Substitutions in an antibody Fv against a Pseudomonas ShlB/FhaC/HecB family protein

The most distinctive residue of this site is a loop proline, which sits against two aromatic side chains of the starting antibody's light chain. The target is a ShlB/FhaC/HecB family hemolysin secretion/activation protein from Pseudomonas syringae group genomosp. 2, possibly just one domain of it. All structures and binding changes here are computed predictions, with nothing measured at the bench.

Target: PVYPHPRGGPPAARLSLEGGRAALRIAADRDQDAQSAGVEGGFAALGVELRRDQVLAPALYLRGRFASQLAFNNLASSQQFSLGGPYGVRGYPVNEGSGDSGALMQLELHSLLPMLGIANLDGYAFFDAGVTRQHQTPWRGWDTAGSGRNTYPLYASGVGLAWTHTRGFAINGIFAVPLGNNPGGTRSDQDQDGGSTGPRVWLTASQSF

Starting Fv: VH: QVQLQESGPGLVKPSETLSLTCTVSGFSISIYYWHWVRQAPGKGLEWLGVINGNEFIEYNTPFTSRLTISVDTSKNQFSLKLSSVTAADTAVYYCARDDGATGLHWGQGTLVTVSS VL: EIVLTQSPDFQSVTPKEKVTITCRASQSVYLFLHWYQQKPDQSPKLLIKHASTLASGIPSRFSGSGSGTDFTLTINSLEAEDAATYYCQQILGWPFTFGQGTKLEIK

In silico complex, binder last:
């Protein structure tokens, strides 16, 4: 959360293990799955998430977030780790670099901006880094985007503005730029959604309890 | 309406521990910075320290060996303990809410007298 | 530790006059300075936040200016209820510190 709110909670660490069975009920879908990702049947993945806000001065704090997922098998898309987007590597579109396994690190430096005359307005600069392993076990024809890379990093940096209401409601505006090229891009040097690599703007809202 | 109410003994003997509690209503204590400030009779304001949950605590330098600030989230309270008090610790003690470095919102204060 | 020095320590003022109180910081605090009013036997009340922004409910006769090391609180037309002690406070760094106070009385 932003200073002065919402550092209402302690630093957080979470370790999770997910498992289950994916079932495909139509024979054509089972046949297609067997020739591709092979997601029908049991699956397992291990997740880790770490978060910490470190106060440096009354109006200044550093925020760090680390999240990762290690899959033990190919996963259905609903189970994949999402890398791009406003909660990931923010210079890339939602689901850019989604994969069975991956890791994400976000680092933000926040400061109160009183010169703008808006109460509880906080500005920050950030750096995001992530790595994706799109398919735990790639198969023939896996590379529909044409990049040639199943495992690759994404990086971004940018600035944001965060406004926090005293009851824990927050609005966050983000301007992010990708750093370097997109190793997972299409043969036309585009992000996987077909758009050009370039700056992105996000607007998010959240509620803390 | 957020309210801050200080409570505790008004008289403390020298060398004993001064203990005060601030009860917060209207907001969860876990989401803001909470301060103690004191004012000796006829004197100016002296900042004692701040707490944000149990994650961050900062004390004014002269008090680091004697002062403890703590929070009890179940009672929505934060507390001050100042050990080994002397007559110099006689003051009005205020608790205050800090909701974003936009200024302190003060309780009514409570006078604590250190005397035999 | 950032020392704040107010001037004057005391001033006796006629109603309707303009009053100027200064606060000087021992190092730049940028805009991270607040002003408080404390009437006798009352808690301090926030007047001005971040050097120049008027707090909610504060009459427009109060204003603040300055940045860095030199700050000014101005009362443009003093009223009787403005008799109080005024404190500046820096919030740039811990420990928070206050000026020694300026007491205003009405003649």
């Amino acid at each position: 959360p932003v200073y002065p709110h919402p550092r209402g909670g302690p630093p957080a660490a979470r370790l999770s293990l997910e498992g289950g069975r994916a079932a495909l009920r139509i024979a054509a879908d089972r046949d297609q799955d067997a020739q591709s990702a092979g997601v029908e049947g049991g699956f397992a993945a291990l997740g880790v998430e770490l978060r910490r806000d470190q106060v440096l001065a009354p109006a200044l704090y550093l925020r760090g977030r680390f999240a990762s997922q290690l899959a033990f098998n190919n996963l259905a898309s609903s189970q994949q780790f999402s890398l791009g987007g406003p909660y990931g590597v923010r210079g890339y579109p939602v689901n850019e670099g989604s994969g069975d396994s991956g890791a994400l690190m976000q680092l933000e430096l926040h400061s109160l901006l009183p010169m703008l005359g808006i109460a509880n307005l906080d500005g920050y600069a950030f750096f995001d880094a992530g790595v994706t392993r799109q398919h735990q076990t790639p198969w023939r024809g896996w590379d529909t985007a044409g990049s040639g890379r199943n495992t690759y990093p994404l990086y971004a940096s940018g600035v944001g503005l965060a406004w926090t209401h005293t009851r824990g409601f927050a609005i966050n505006g983000i301007f992010a730029v990708p750093l370097g090229n997109n190793p997972g891009g299409t043969r036309s040097d585009q992000d996987q959604d077909g758009g050009s690599t370039g700056p992105r703007v996000w607007l998010t809202a959240s509620q803390s309890f | 309406q957020v309210q801050l109410q200080e409570s505790g003994p008004g008289l403390v003997k020298p060398s004993e521990t001064l203990s005060l509690t601030c009860t917060v209503s209207g907001f969860s204590i876990s989401i803001y910075y909470w301060h103690w400030v004191r004012q000796a009779p006829g004197k100016g304001l002296e900042w004692l320290g701040v707490i944000n949950g149990n994650e961050f605590i900062e004390y004014n330098t002269p008090f680091t060996s004697r002062l403890t600030i703590s929070v009890d989230t179940s009672k929505n309270q934060f507390s001050l303990k100042l050990s080994s008090v002397t007559a110099a610790d006689t003051a009005v003690y205020y608790c205050a809410r800090d909701d974003g470095a936009t200024g302190l919102h003060w309780g009514q204060g409570t006078l604590v007298t250190v005397s035999s | 530790e950032i020392v704040l020095t107010q001037s004057p320590d005391f001033q006796s003022v006629t109603p309707k006059e303009k009053v100027t109180i200064t606060c000087r910081a021992s190092q730049s605090v940028y805009l991270f300075l607040h002003w408080y009013q404390q009437k006798p036997d009352q808690s301090p009340k926030l007047l001005i936040k971040h050097a120049s922004t008027l707090a909610s409910g504060i009459p427009s006769r109060f204003s603040g200016s300055g940045s860095g090391t030199d700050f000014t609180l101005t009362i443009n037309s003093l009223e009787a209820e403005d008799a109080a002690t005024y404190y500046c406070q820096q919030i740039l760094g811990w420990p928070f510190t206050f000026g020694q106070g300026t007491k205003l009385e009405i003649k």

Numbering is sequential along each chain. Binder residues are marked heavy or light, and all others are the target's. The proline is Pro58, and its aromatic partners are light Trp94 and Phe96. Each mutant is built on the best design so far, the baseline.

Mutant 1. Heavy I31D and light I91S replace two isoleucines: the first, in CDR-H1, grazes Pro4, His5 and Thr166, and the second, in CDR-L3, grazes Pro58. With both in place, the target is predicted to be engaged better, and this becomes the baseline. Heavy Asp31 just reaches Pro4, and light Ser91 still brushes Pro58. Shedding poorly buried hydrophobic bulk may help, but neither substitution can be credited alone.

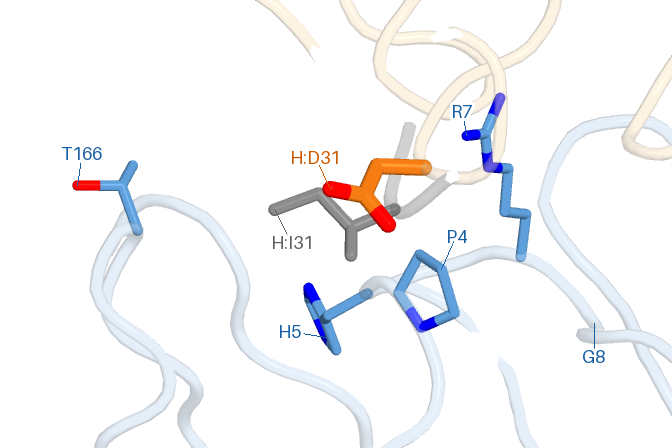
Heavy I31D near Pro4, His5 and Thr166, with the old side chain gray, the new one orange and target residues blue. These views use one predicted model apiece and draw its polar contacts as dashes; some don't hold up in repeat predictions, and the text doesn't count them.

Mutant 2. Heavy Y32F changes a CDR-H1 tyrosine without lasting contacts, and heavy E55Q a CDR-H2 glutamate that lies against Pro10 and Pro11 and salt-bridges Arg52. With these, the modelled binder grips the target about the same, so the baseline stays. Heavy Gln55 keeps both prolines, heavy Phe32 makes a backbone hydrogen bond to His5, and heavy Asp31 also meets His5. These gains may offset the lost salt bridge.

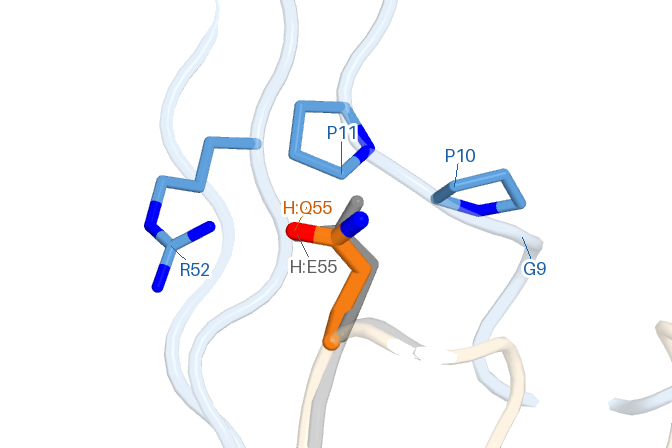
Heavy E55Q beside target Pro10, Pro11 and Arg52.

Mutant 3. Heavy Y32D puts a charge in place of that same unengaged tyrosine. When it is introduced, predicted binding declines. Heavy Asp32 forms a salt bridge with Arg7, but the pose shifts. Since phenylalanine is tolerated, a ring here may support the loop's shape.

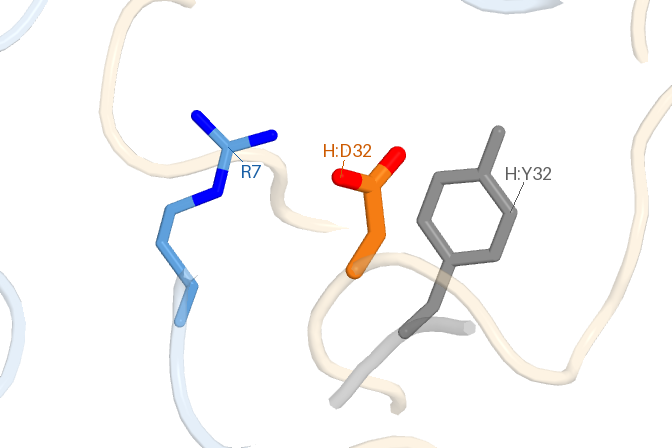
Heavy Y32D with target Arg7.

Mutant 4. Heavy G100T adds a side chain in CDR-H3, where glycine only skims Leu112. This one is expected to bind just like the baseline and is not kept. Threonine comes near Pro6, Arg7, Pro58, Ala59 and Leu112, apparently too loosely to add anything.

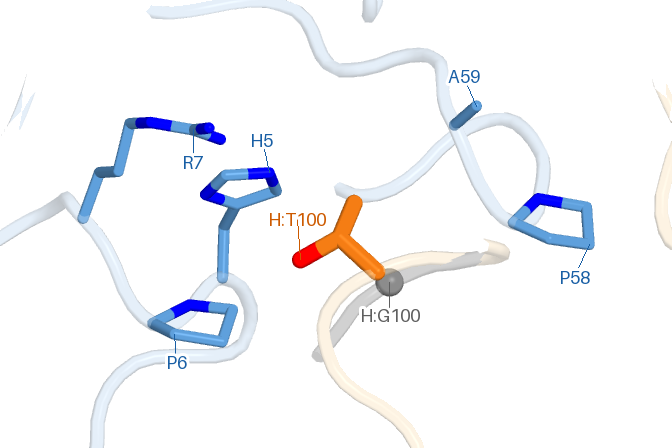
Heavy G100T among target Pro6, Arg7, Pro58 and Ala59.

Mutant 5. Heavy F56I removes a CDR-H2 ring that rests on Val55. The variant's predicted affinity sinks below the baseline. Isoleucine finds no stable contact, and heavy Glu55 loses Pro10 and Pro11. The shorter, branched side chain probably cannot reach far enough to anchor this loop.

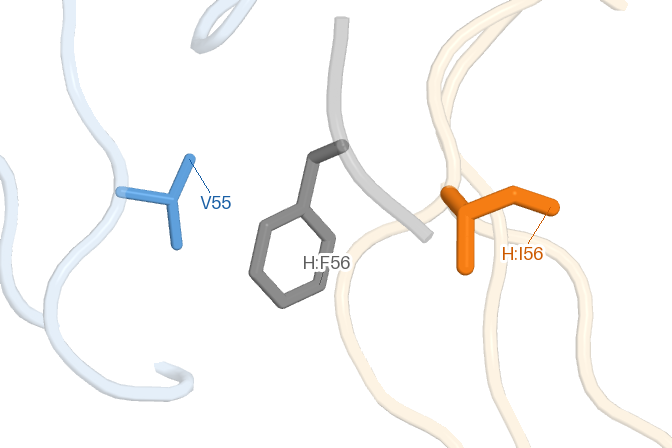
Heavy F56I with target Val55.

Mutant 6. Heavy Y33W enlarges a CDR-H1 ring lying against Arg7, while heavy N52E replaces a CDR-H2 asparagine that grazes Arg7 and Gly8. With both in place, the target is modelled as equally well engaged, and the baseline stands. Heavy Trp33 meets Val55 and Pro58, heavy Glu52 meets Gly8, and heavy Gly100 gains a backbone hydrogen bond to Arg7. Light Trp94 loses Ala57, so this looks like an even trade.

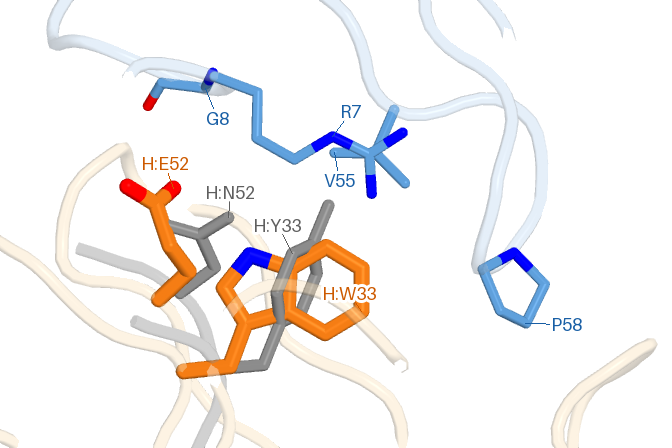
Heavy Y33W and N52E with target Arg7, Gly8, Val55 and Pro58.

Mutant 7. Heavy N52Q lengthens that asparagine near Arg7 and Gly8, and heavy D98Q neutralizes a CDR-H3 aspartate with no consistent target contact. With these, the binder is predicted to grip far worse. No reliable pose emerges, so contacts cannot explain the drop. Glutamate is tolerated at heavy position 52 in mutant 6, which hints at a structural role for heavy Asp98 without isolating it.

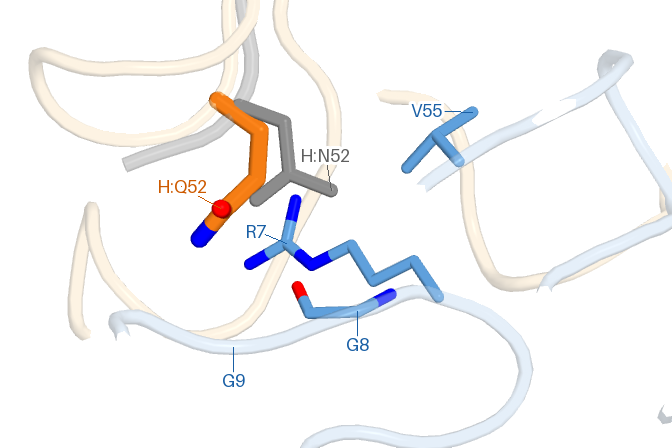
Heavy N52Q laid onto the earlier design's pose, near target Arg7, Gly8, Gly9 and Val55.

Mutant 8. Light G93L and F96L both lie in CDR-L3, where the glycine brushes Pro58 and the phenylalanine presses against it. When they are introduced, computed binding improves, and both carry forward. Each leucine touches Pro58 only lightly, so the contacts do not explain the gain. Replacing glycine might stiffen the loop, but either change could be responsible.

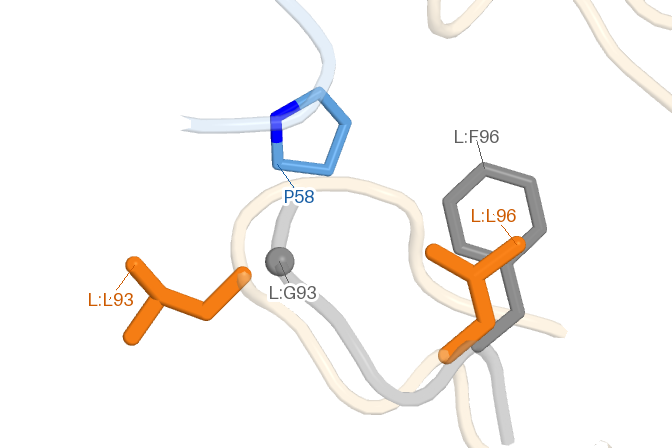
Light F96L and G93L around target Pro58.

Mutant 9. Heavy A101M extends a CDR-H3 alanine nestled against Pro58 and Ala59, and light H50Y changes a CDR-L2 histidine resting on Pro114. This pair is predicted to bind more loosely. Light Tyr50 keeps Pro114, but heavy Met101 holds only Pro58. Heavy Tyr33 loses Val55, light Leu31 loses Pro114, and light Phe32 loses Leu112, suggesting that added bulk pries the surfaces apart.

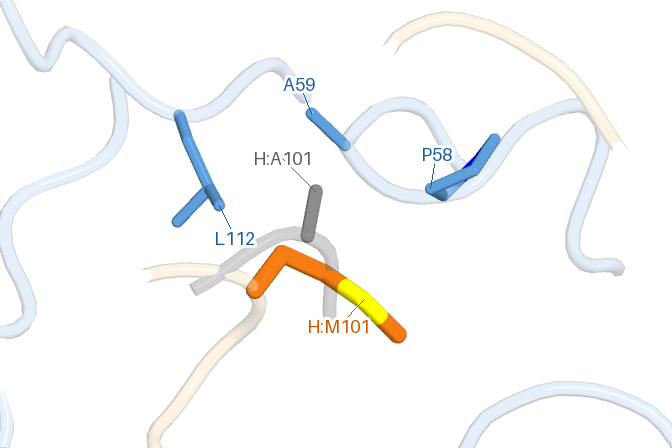
Heavy A101M beside target Pro58, Ala59 and Leu112.

Mutant 10. Heavy G100R replaces the glycine that now skims Arg7, Pro58 and Leu112. Its predicted affinity rises above the baseline, and it is kept. In a shifted pose, heavy Arg100 hydrogen-bonds to the Ala59 backbone, lies along Tyr61 and Leu112, and salt-bridges Asp122, while heavy Asp31 gains Pro1. Arginine probably supplies what threonine cannot: a long stem to cover hydrophobic surface and a positive tip that reaches the carboxylate.

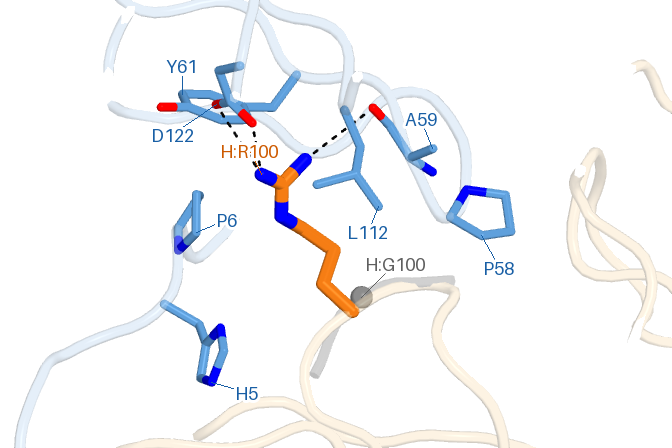
Heavy G100R with target Ala59, Tyr61, Leu112 and Asp122.

Mutant 11. Heavy D99N alters a CDR-H3 aspartate grazing Tyr3, and heavy R100L removes the arginine spanning Ala59, Tyr61, Leu112 and Asp122. With both in place, predicted engagement is worse. Heavy Asn99 brushes Asn120, heavy Leu100 and light Leu96 settle on Pro58, and heavy Asp31 loses Pro1. The arginine's missing polar bonds are the likeliest cause, though heavy D99N may contribute.

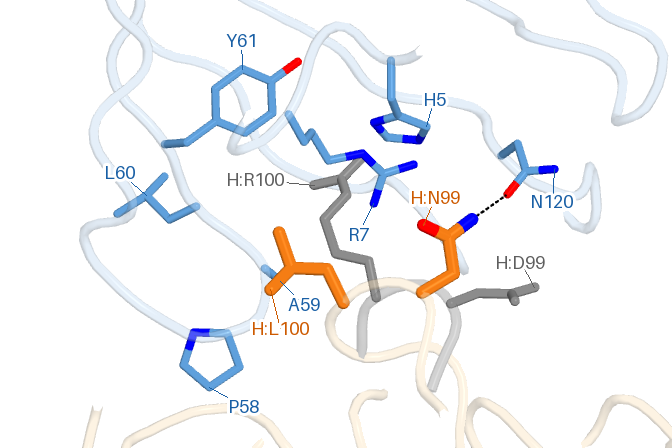
Heavy R100L and D99N near target Pro58, Ala59, Tyr61 and Asn120.

Mutant 12. Heavy D31A trims the aspartate resting on Pro1. With it, the modelled binder grips about the same, and aspartate stays. Alanine only grazes Tyr3, Pro4 and His5, so neither the charge nor the Pro1 contact seems essential.

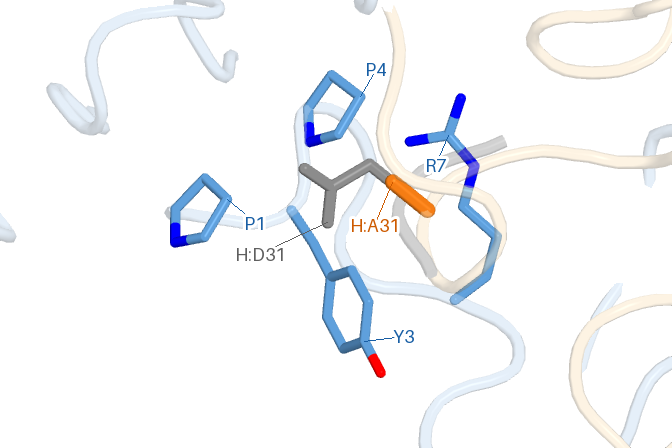
Heavy D31A near target Pro1, Tyr3 and Pro4.

Mutant 13. Heavy R100N shortens the side chain paired with Asp122, and light L92G removes a CDR-L3 leucine skimming Ala57 and Pro58. When these enter the baseline, predicted binding declines. The pose shifts: heavy Asn100 sits against Pro6 and Arg7, light Tyr30 gains Met115, and heavy Asp31 loses Pro1. Light Gly92 keeps the same faint contacts, which points tentatively to the lost arginine.

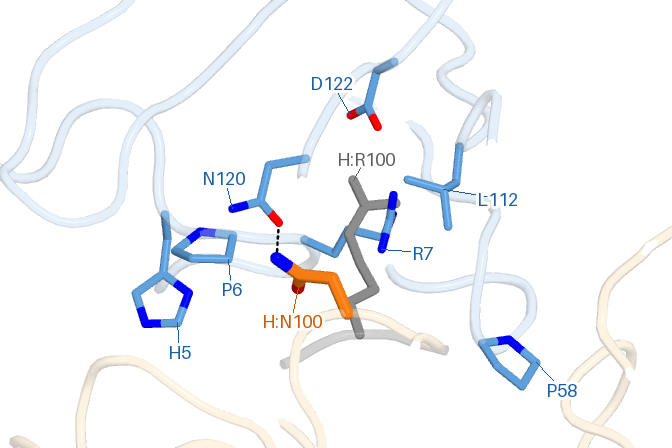
Heavy R100N with target Pro6, Arg7, Leu112 and Asp122.

Mutant 14. Heavy A101L and light S91W enlarge two residues facing Pro58 and Ala59, the alanine snugly and the serine loosely. This mutant is expected to bind far more weakly. Heavy Leu101 adds Leu112 and light Trp91 merely brushes Pro58, while heavy Arg100 loses Leu112 and its Asp122 salt bridge, and heavy Asp31 loses Pro1. Crowding by either newcomer plausibly dislodges the arginine.

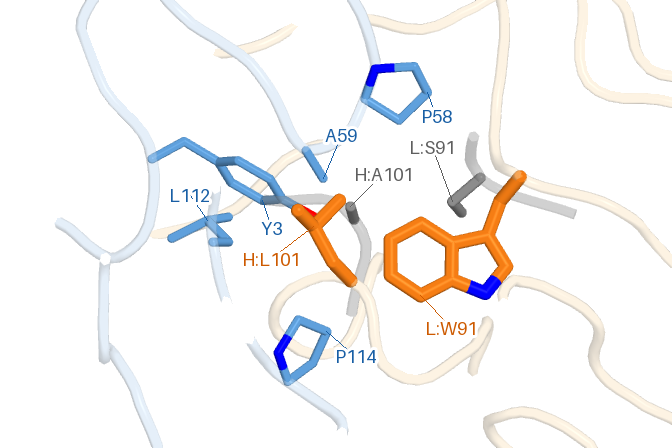
Heavy A101L and light S91W around target Pro58, Ala59 and Leu112.

Mutant 15. Heavy G26Y and F27Y change CDR-H1 residues that make no lasting target contact. Predicted affinity stays level, and neither is kept. Neither tyrosine engages the target, presumably because this stretch lies outside the interface.

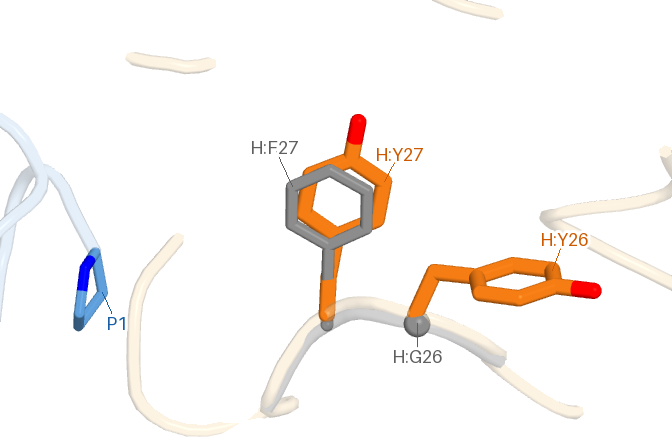
Heavy F27Y and G26Y with target Pro1.

Mutant 16. Heavy Y33N replaces a ring now just grazing Val55, and heavy R100L again removes the partner of Asp122. With both in place, the target is predicted to be engaged far worse. Heavy Asn33 has no stable contact, and heavy Leu100 lies against Arg7, Ala59 and Tyr61. The pose shifts, bringing heavy Asn54 onto Gly8, Gly9 and Pro10, while heavy Asp31 loses Pro1 and light Phe32 loses Leu112. The steeper drop than in mutant 11 suggests the ring matters more than its faint contact implies.

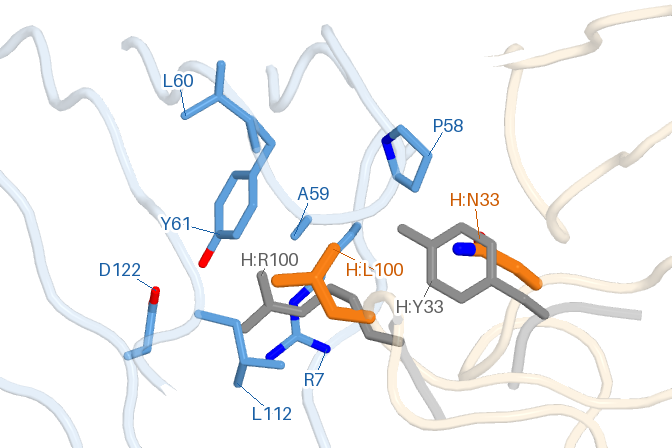
Heavy R100L and Y33N with target Arg7, Ala59, Tyr61 and Asp122.

The best design is mutant 10, carrying heavy I31D and G100R with light I91S, G93L and F96L. It is predicted to bind far better than the start, with moderate confidence in the modelled interface.

Final Fv: VH: QVQLQESGPGLVKPSETLSLTCTVSGFSISDYYWHWVRQAPGKGLEWLGVINGNEFIEYNTPFTSRLTISVDTSKNQFSLKLSSVTAADTAVYYCARDDRATGLHWGQGTLVTVSS VL: EIVLTQSPDFQSVTPKEKVTITCRASQSVYLFLHWYQQKPDQSPKLLIKHASTLASGIPSRFSGSGSGTDFTLTINSLEAEDAATYYCQQSLLWPLTFGQGTKLEIK

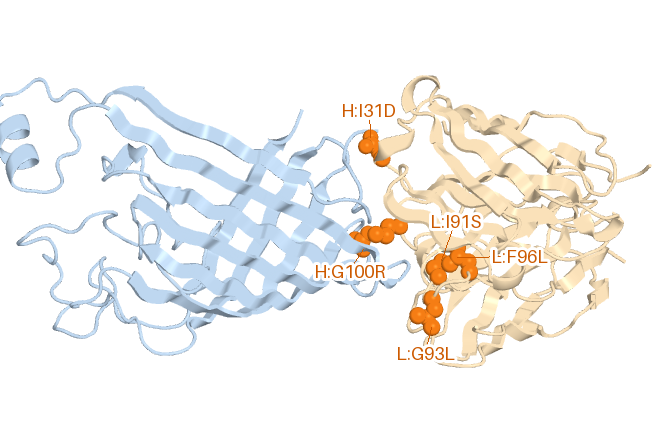
The whole final complex, with the target pale blue, the binder pale orange and side chains that differ from the start as orange spheres.

For this target, the predictions favor a long, positive side chain at heavy position 100, where arginine crosses Tyr61 and Leu112 to reach Asp122. Around it they favor hydrophobic and aromatic contacts: heavy Phe56 on Val55, a small heavy Ala101 on Pro58 and Ala59, light Trp94 on Ala57 and Pro58, and light Leu31, Phe32 and His50 around Pro114. Leucines at light 93 and 96 are favored as a pair, while heavy 31 accepts aspartate or alanine.

The predictions argue against giving up the rings at heavy 32 and 56, even when a new salt bridge appears at heavy 32. On the weaker evidence of paired substitutions, they also favor keeping heavy Asp98 and an aromatic at heavy 33, and avoiding bulk at heavy 101 and light 91, where the binder already sits close to Pro58.